This notebook follows a nanobody against a SnoaL-like domain-containing protein from Nocardia. The face it covers is a mixed one. Strands supply a floor of aromatic and aliphatic side chains with polar and charged groups set among them, a helix edge adds another aromatic and an acid, and two flexible-looking loops, one rich in glycine and proline, the other near the chain's end, form the rim.

Target sequence: MWDGDLALAEQIMAPEFTLRYAQPGADLYDDIHDPATFAAAIDKFRTERPGLRFSTQGQPVVEMTAARTGIVARPYGARVVDATGAVVRDISGTDILRFEDGRIVEVWSVSGGLAGRSFYA

Starting nanobody: QVQLQESGGGLVQAGGSLRLSCAASGSTSSIQGYGWYRQAPGKEREFVAAIYSGGITEYADSVKGRFTISRDNAKNTVYLQMNSLKPEDTAVYYCAVALNPWGIVDYWGQGTQVTVSS

Co-folded model of the target and the binder:
């Protein structure tokens, strides 16, 4: 999803969902509630930043109360390399995803913002 | 779509002060945060200070109490007041902006050299 797969976003996100970003400066995303708007924002974000890569980090924590319904906590990383190959940004964060019937209905997300660092720094 | 221009760098004796400025132009209404980063030769670029649209500030531990970030919203300009400078503060200082909730820098300035002599 964070790698700009718009079709995947529409498959895994509910028709209406809530994003709850706790990191400083996240106000821009407060009004996004549907997969198409979210996917377009992510696609624009990623295409404007060709050196940016997201990755999963650590093990997820999964608590399912029924098939395809539950909560997943997923630590992640984001890394930016410049044209010379040097790492100029390396941060981590955590998403908590609430699923209903196989679709994400709510996301809690936190990272350190501009002051952020990697879990493995 | 956002251009950043740093100024105010130079040579200063240890214990002295410098004030860096970063003027932003272009599509500035989407800026969620301004940052200052620095990079000494052979080292990774490191965080120095940030100020966010809500006025919250953050500082690296190595500069707390000595550096102050501030902004002038009318001029779309952010400042870094650097006091009690040490030779270890010698680096190229970069202004940065983020338009995203992850703190990924969207636009970098060209950098301004700060050299602190003993």
């Amino acid at each position: 999803m964070w790698d700009g797969d718009l079709a995947l976003a529409e498959q895994i996100m509910a028709p209406e969902f809530t994003l709850r970003y706790a990191q400083p400066g996240a106000d821009l995303y407060d009004d996004i509630h549907d997969p198409a708007t979210f996917a377009a924002a992510i696609d624009k974000f990623r295409t404007e930043r060709p050196g940016l890569r997201f990755s999963t980090q650590g093990q997820p924590v999964v608590e399912m109360t029924a098939a395809r319904t539950g909560i997943v906590a997923r630590p992640y990383g984001a890394r930016v390399v410049d044209a010379t190959g040097a790492v100029v940004r390396d941060i981590s964060g955590t998403d908590i995803l609430r699923f209903e019937d196989g679709r994400i209905v709510e996301v809690w997300s936190v990272s350190g913002g501009l002051a952020g660092r990697s879990f493995y720094a | 779509q956002v251009q950043l221009q740093e100024s105010g760098g130079g040579l200063v004796q240890a214990g002295g002060s410098l004030r860096l400025s970063c003027a932003a132009s272009g599509s500035t209404s989407s800026i969620q945060g301004y940052g200052w980063y620095r990079q000494a030769p052979g080292k990774e670029r490191e965080f120095v200070a940030a100020i966010y649209s809500g006025g919250i500030t953050e500082y690296a531990d190595s500069v707390k109490g000595r550096f102050t970030i501030s902004r002038d919203n009318a001029k779309n300009t952010v400042y870094l007041q650097m006091n009690s400078l040490k030779p270890e503060d010698t680096a190229v200082y970069y202004c940065a902006v983020a338009l995203n909730p992850w703190g990924i820098v969207d636009y970098w300035g060209q950098g301004t050299q700060v050299t602190v002599s003993s």

Numbering runs sequentially along each chain, not by an antibody scheme. On the target, Y21, F54 and Y76 belong to the strand floor, F45 and E48 to the helix, P24 to Y29 to one loop, and G113 to A115 to the other. In the starting model, the binder's CDR3 did most of the work: W102 sat among Y21, F45, F54 and Y76, P101 lay beside Y21 and Y29, and D106 formed a salt bridge with R49. CDR2 and framework residues covered L114 and A115, while Q32 in CDR1 reached G25 and L28.

All structures here are models, and every outcome is a computed estimate drawn from predicted interface scores; nothing has been measured in the laboratory. Each variant was compared with the parent sequence, meaning the best design up to that point.

## Variant 1: L99F

L99, in the binder's CDR3, only grazed the target's R49. The mutation replaced a branched aliphatic side chain with an aromatic ring.

It was expected to make no real difference, and the parent sequence stayed as it was. F99 also only brushed R49. Small contacts from Q32 to G25 and from A98 to L114 disappeared. A side chain with so little to hold at this edge probably has little influence, whatever its shape.

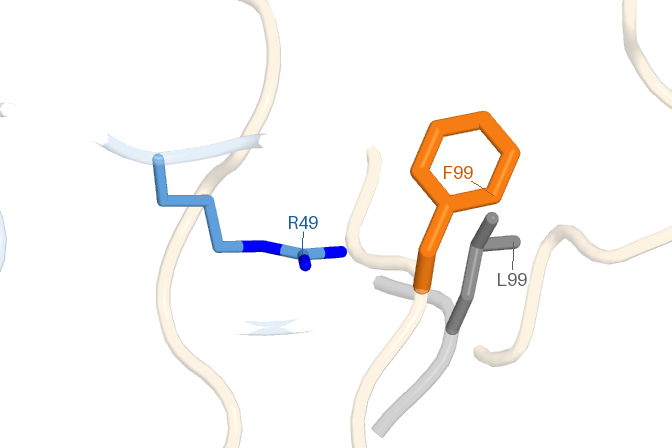
Close-up of L99F, with the old side chain in gray, the new one in orange and the target's R49 in blue. The close-ups each come from a single predicted structure, whose polar contacts are dashed; the discussion ignores those that don't recur across predictions.

## Variant 2: Y52F

Y52, in CDR2, lay against the target's P24 and L114, and its side chain hydrogen-bonded to the backbone of L114. Phenylalanine keeps the ring but drops the hydroxyl.

This mutation was expected to hurt, and it was not carried forward. The model could not place F52 reliably, so its new contacts cannot be read. The likely reason is the missing hydroxyl, since phenylalanine has no side-chain group to form that hydrogen bond.

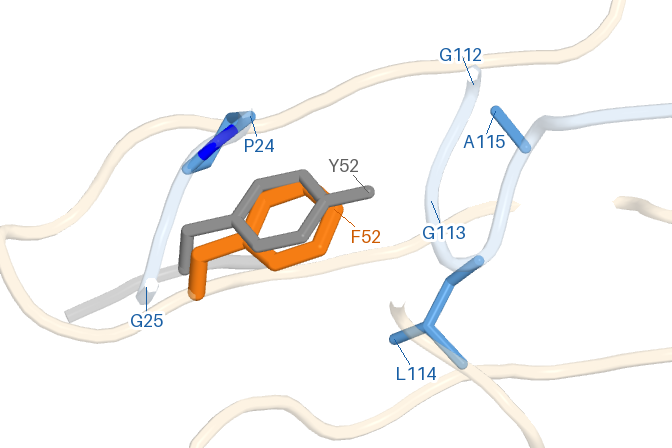
Close-up of Y52F beside target residues P24, G25 and G112 to A115.

## Variant 3: G103M

G103, in CDR3, had no side chain to offer; its backbone hydrogen-bonded to the target's R89. Methionine added a long, flexible, nonpolar chain.

The change was expected to help by a large margin, and G103M entered the parent sequence. M103 settled against Q23, G25 and G113, spanning both rim loops. Elsewhere, Y37 met R89 and R45 formed a salt bridge with D82, while P101 lost its contacts with Q23 and A26. The gain probably came from nonpolar surface where glycine had offered none.

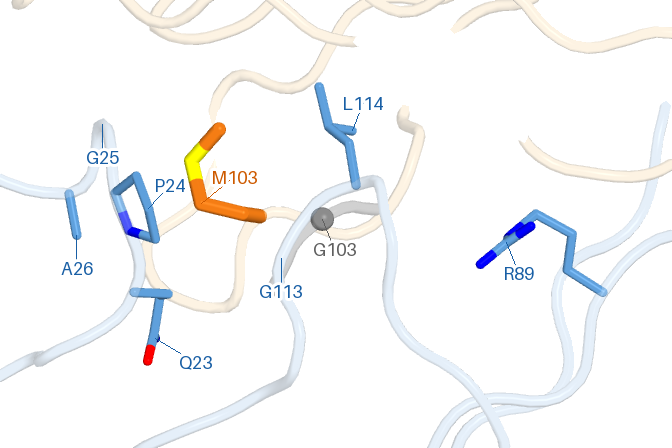
Close-up of G103M with target residues Q23 to A26, R89, G113 and L114.

## Variant 4: S30G/S53N/L99F

Three mutations were made together. S30 in CDR1 grazed the target's L28, S53 in CDR2 hydrogen-bonded to D27, and L99 made a backbone hydrogen bond to Y29.

The set was expected to help, and all three changes were carried forward. N53 kept the bond to D27 and added contact with G25, including a hydrogen bond to its backbone. G30 still only brushed L28, and F99 only skimmed L28 and R49. Q32 now hydrogen-bonded to D27 and to the backbones of D27 and L28, while the R45 salt bridge with D82 was lost. Asparagine's amide, which can bond in more ways than serine's hydroxyl, may explain part of the gain, but the three effects were not separated.

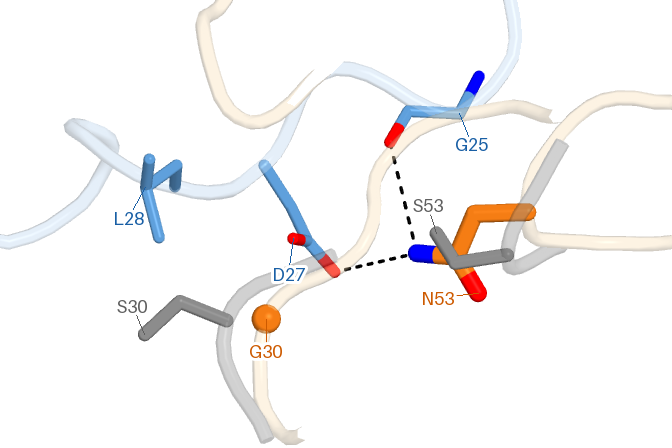
Close-up of S53N and S30G near target residues G25, D27 and L28.

## Variant 5: N100D

N100, in CDR3, rested against the target's F45. Aspartate is nearly the same size but carries a negative charge.

It was expected to hurt badly, so the parent sequence kept N100. D100 still touched F45, and the lost contacts were elsewhere: Q32 gave up its hydrogen bonds to D27 and L28. With shape nearly unchanged, the added charge beside an aromatic ring is the likelier problem, though the contacts alone do not account for so large a drop.

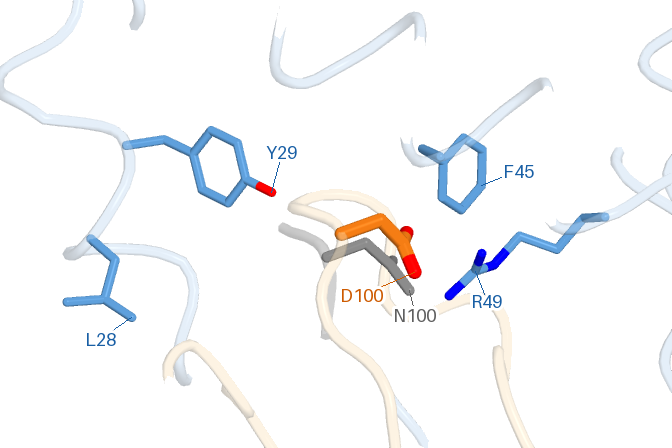
Close-up of N100D with target residues L28, Y29, F45 and R49.

## Variant 6: W102R/Y107N

W102, in CDR3, lay among the target's Y29, I42, F45 and F54, with a backbone hydrogen bond to S111. Y107, further along the loop, just reached E48. One mutation exchanged a large aromatic for a long, positively charged side chain; the other shortened a marginal one.

Together they were expected to help, and both joined the parent sequence. R102 formed a salt bridge with D95, hydrogen-bonded to Y76 and S109, and lay along Y21, F54 and Y76, keeping its backbone bond to S111. N107 merely skimmed R49. Opposite charges meeting at D95 offer a plausible reason, although Y107N was not tested apart.

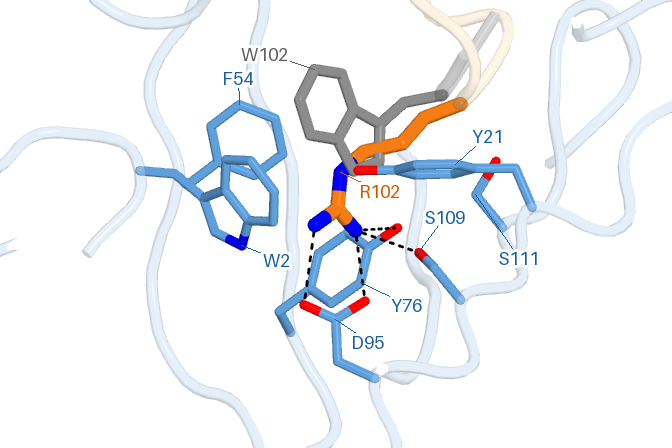
Close-up of W102R with target residues W2, Y21, F54, Y76, D95, S109 and S111.

## Variant 7: Y52F/E58G/N100Y

In this parent, Y52 touched the target's P24 and L114, E58 in CDR2 lay against A115, and N100 met F45. The three mutations removed a hydroxyl, removed a whole side chain, and put a bulky ring in place of a small amide.

The combination was expected to hurt badly and was dropped. None of the three new residues could be placed with confidence. Y52F had already looked unfavorable alone in an earlier parent, but the shares of E58G and N100Y are unknown. Lost side-chain surface at 58 and added bulk at 100 are both possible contributors.

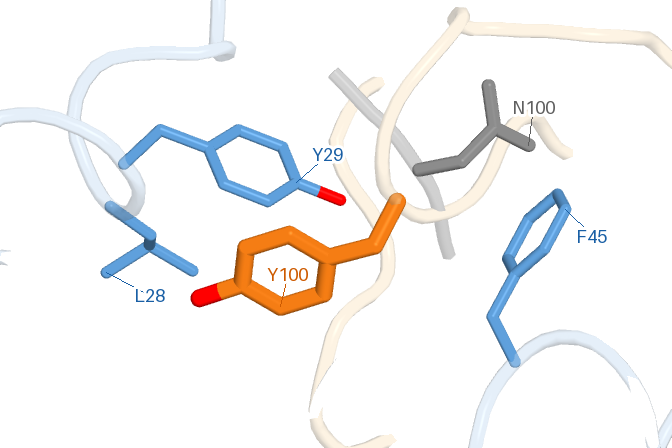
Close-up of N100Y with target residues L28, Y29 and F45.

## Variant 8: Q32N/R102W/M103G

Q32 hydrogen-bonded to the target's D27 and to the backbones of D27 and L28. R102 held D95, Y76 and S109. M103 covered Q23, G25, A26 and G113, and its backbone paired with that of L114. The mutations shortened the first side chain and returned the other two positions to their starting residues.

A large loss was expected, and the parent sequence was kept. The whole binder shifted on the target. N32 turned to G25, W102 went back among Y21, I42, F45 and Y76, and G103 kept only a backbone hydrogen bond to R89. Losing the charge pair with D95 and the methionine's nonpolar surface together may explain the result, but no single change can be blamed.

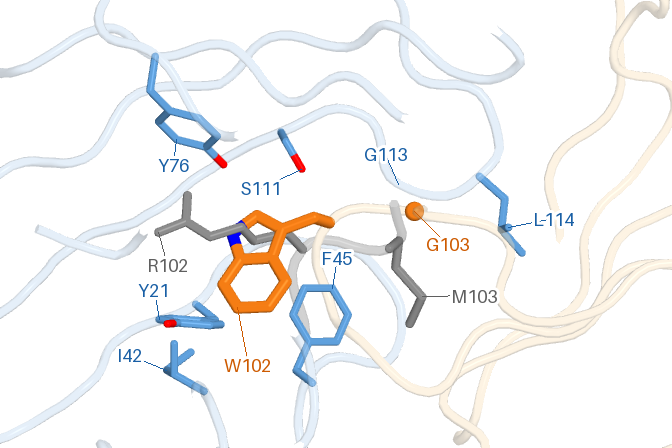
Close-up of R102W and M103G with target residues Y21, I42, F45, Y76, S111, G113 and L114.

## Variant 9: Q32M

Here Q32 changed alone. Its amide served D27 and the backbones of D27 and L28 on the target; methionine has similar length but no comparable polar group.

The mutation was expected to hurt, and Q32 stayed. M32 lay against A26, L28 and Y29, so it was well placed yet made no hydrogen bonds. N53 also lost its bonds to G25 and D27. Nonpolar contact probably could not repay the lost polar ones.

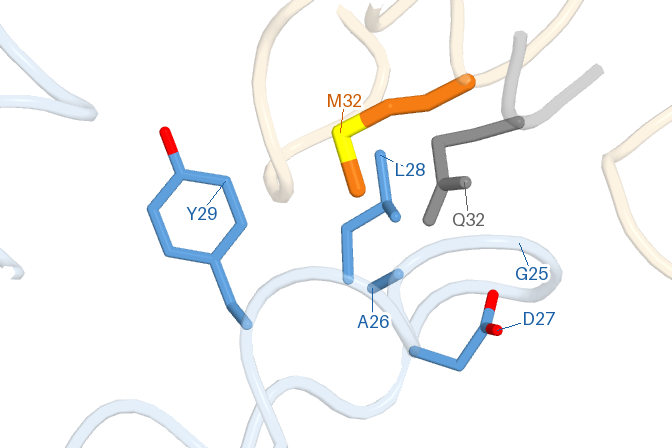
Close-up of Q32M with target residues G25 to Y29.

## Variant 10: M103Y

M103 covered Q23, G25, A26 and G113 on the target, with its backbone paired to L114. Tyrosine brought a rigid ring and a hydroxyl.

This was expected to hurt badly, and M103 was retained. Y103 did find partners: Q23, G113 and L114, plus a side-chain hydrogen bond to the backbone of G25. However, the backbone pairing with L114 went, as did Q32's hydrogen bonds to D27 and L28. A stiff, bulky ring probably fits between these loops less well than a flexible chain.

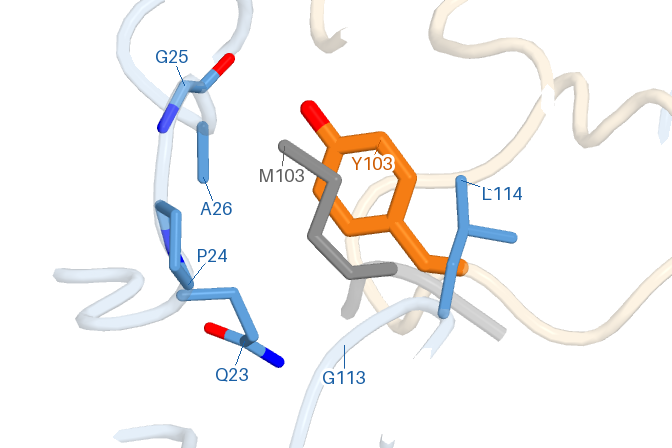
Close-up of M103Y with target residues Q23 to A26, G113 and L114.

## Variant 11: M103N

The same M103 contacts were at stake, this time exchanged for a short, polar amide.

The variant was expected to hurt, and the parent sequence did not change. N103 hydrogen-bonded to the backbone of the target's P24 and kept the backbone pairing with L114, but its packing against Q23, G25, A26 and G113 was gone. The likely cost was nonpolar surface, which one new hydrogen bond did not replace.

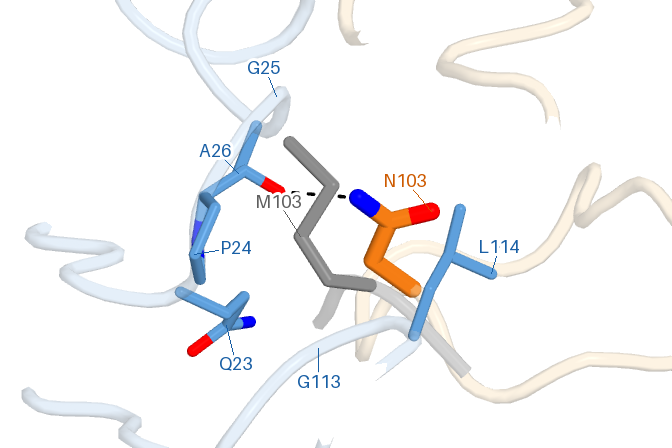
Close-up of M103N with target residues Q23 to A26, G113 and L114.

## Variant 12: F99L

F99 lay against the target's R49. This mutation restored the starting leucine in the newer parent.

Little change was expected either way, and F99 remained. L99 only skimmed L28, F45 and R49. The contact with R49 was probably too peripheral to matter much.

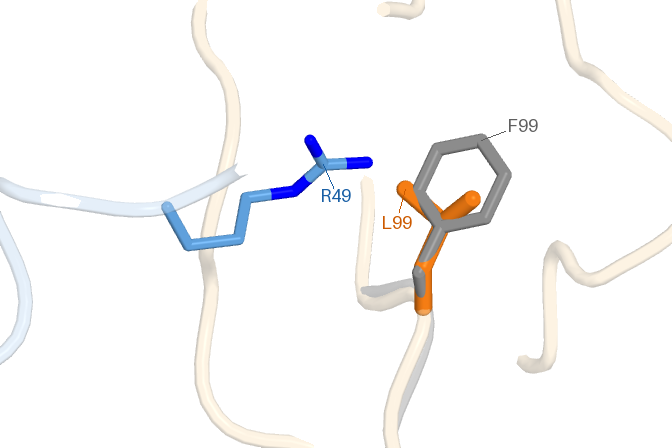
Close-up of F99L beside the target's R49.

## Variant 13: V105Y

V105, in CDR3, made only slight contact with the target's V80 and L114. Tyrosine is much larger and adds a hydroxyl.

It was expected to hurt badly, and valine was kept. Y105 could not be placed reliably, so there are no new contacts to interpret. Too much bulk for the available space is the simplest explanation.

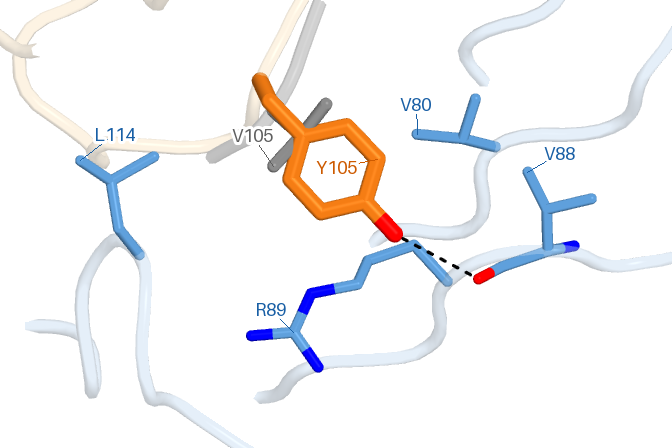
Close-up of V105Y with target residues V80, V88, R89 and L114.

## Variant 14: N53S/F99L/R102F

N53 bonded to the target's D27 and the backbone of G25, F99 touched R49, and R102 held D95, Y76 and S109. The mutations restored serine and leucine, and replaced the arginine with an uncharged ring.

The set was expected to hurt and went no further. S53 still touched G25 but lost both hydrogen bonds. F102 moved against Y21, Y29 and F45, keeping only the backbone bond to S111. F99L had made little difference alone, so the loss more likely lies with the other two, perhaps because phenylalanine cannot pair with D95's charge.

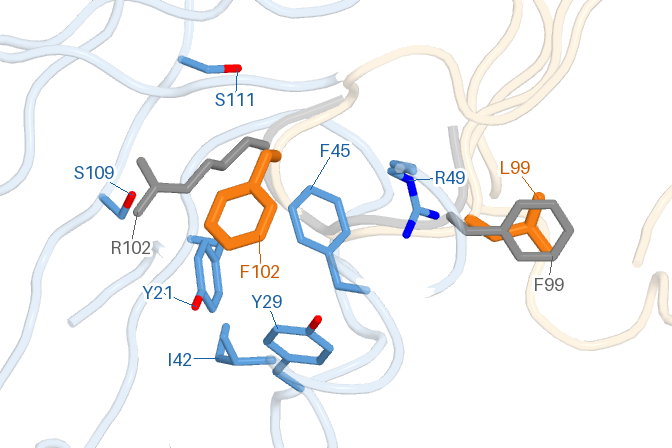
Close-up of R102F and F99L with target residues Y21, Y29, I42, F45, R49, S109 and S111.

## Variant 15: D106T

D106, in CDR3, touched the target's F45 and R49 and formed a salt bridge with R49. Threonine is uncharged.

The swap was expected to be roughly neutral, and D106 stayed. T106 kept the contacts with F45 and R49 without the salt bridge. Q32 exchanged its bonds to D27 and L28 for one to Y29. The retained packing may have been enough to offset the lost charge pair.

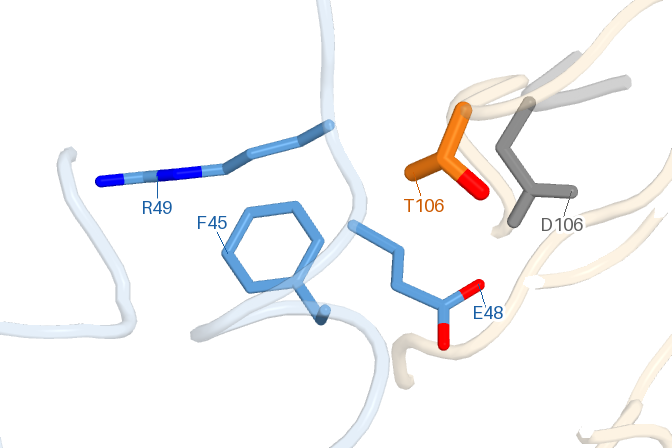
Close-up of D106T with target residues F45, E48 and R49.

## Variant 16: G33K/I56W

G33, in CDR1, grazed the target's L114, and I56, in CDR2, lay against P24. Both mutations added considerable bulk, and the lysine also added a positive charge.

Together they were expected to hurt badly, and neither was adopted. The model gave no dependable position for K33 or W56. Crowding is a reasonable suspicion, but which residue did the damage is unresolved.

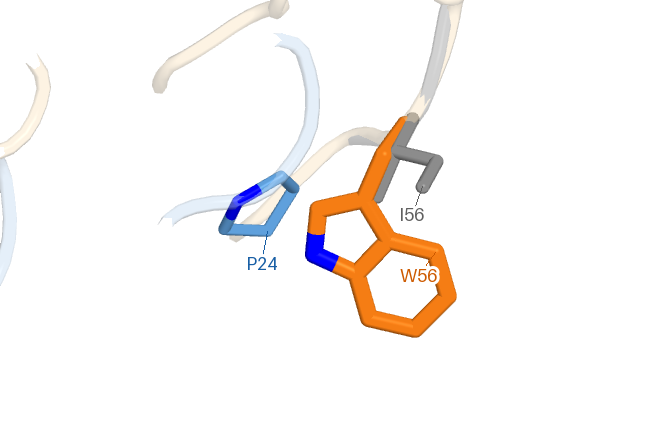
I56W laid onto the earlier design's pose, beside the target's P24.

## Variant 17: Q32K/N100M

Q32 again supplied hydrogen bonds to D27 and L28 on the target, and N100 touched F45. Lysine replaced an amide with a charge; methionine replaced one with a longer nonpolar chain.

A large loss was expected, leaving the parent sequence unchanged. Neither new side chain was placed confidently. Both swaps removed a neutral amide, which may be the common fault, though their effects cannot be divided.

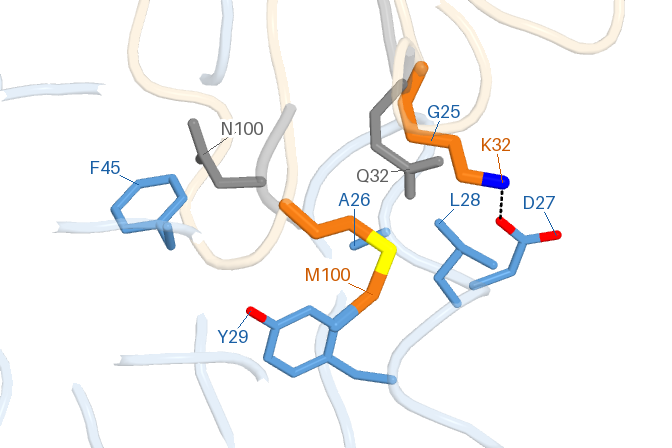
Close-up of N100M and Q32K with target residues G25 to Y29 and F45.

## Variant 18: E58Q/F99V

E58 lay against the target's A115, and F99 against R49. Glutamine kept the length of the glutamate without its charge, while valine was smaller than the phenylalanine.

The pair was expected to leave binding about where it was, and was not carried forward. Q58 only skimmed A115, and V99 only skimmed L28 and F45. Neither original contact seems to carry much weight, unless two small effects cancelled.

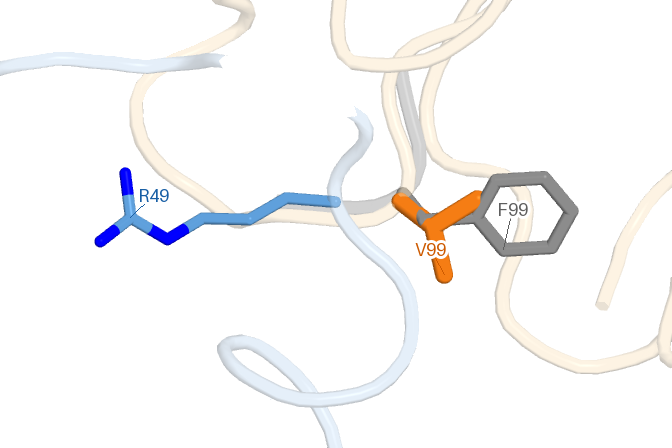
Close-up of F99V beside the target's R49.

## The best design

The best design was the parent that emerged from W102R/Y107N. It differs from the start by S30G, S53N, L99F, W102R, G103M and Y107N, and is expected to bind far better than the starting nanobody.

Final sequence: QVQLQESGGGLVQAGGSLRLSCAASGSTSGIQGYGWYRQAPGKEREFVAAIYNGGITEYADSVKGRFTISRDNAKNTVYLQMNSLKPEDTAVYYCAVAFNPRMIVDNWGQGTQVTVSS

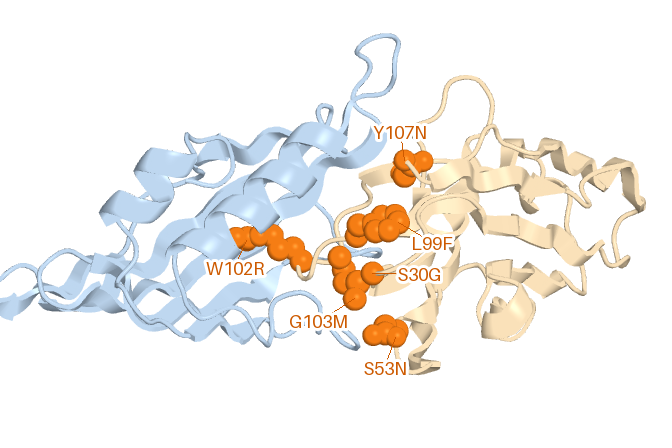
The whole final complex, target in pale blue and binder in pale orange, with side chains that differ from the start shown as orange spheres.

## What this target wants from a binder

The predictions favor a flexible, nonpolar side chain at binder position 103, reaching between the target's two rim loops. Methionine was expected to help greatly over glycine, while tyrosine and asparagine were each expected to hurt in its place.

At 102, they favor a long, positively charged residue that can reach D95 while lying along Y21, F54 and Y76. That lesson keeps some doubt, because every change at 102 came with others.

Neutral amides suit the loop from G25 to L28. Glutamine at 32 looked better than methionine when tested alone, and asparagine at 53 is a plausible partner, though it was never isolated. At 100, asparagine beside F45 is favored over aspartate; larger residues there appeared only in losing combinations.

Tyrosine at 52 is worth keeping for its ring and hydroxyl, and valine at 105 for its small size. Added bulk at 33 and 56 is best avoided, although those two were tested only together.

Position 99 tolerated leucine or phenylalanine, and probably valine. Threonine at 106 and, more tentatively, glutamine at 58 also looked acceptable. These edge positions offer room for change, while 32, 52, 100, 102, 103 and 105 call for more care.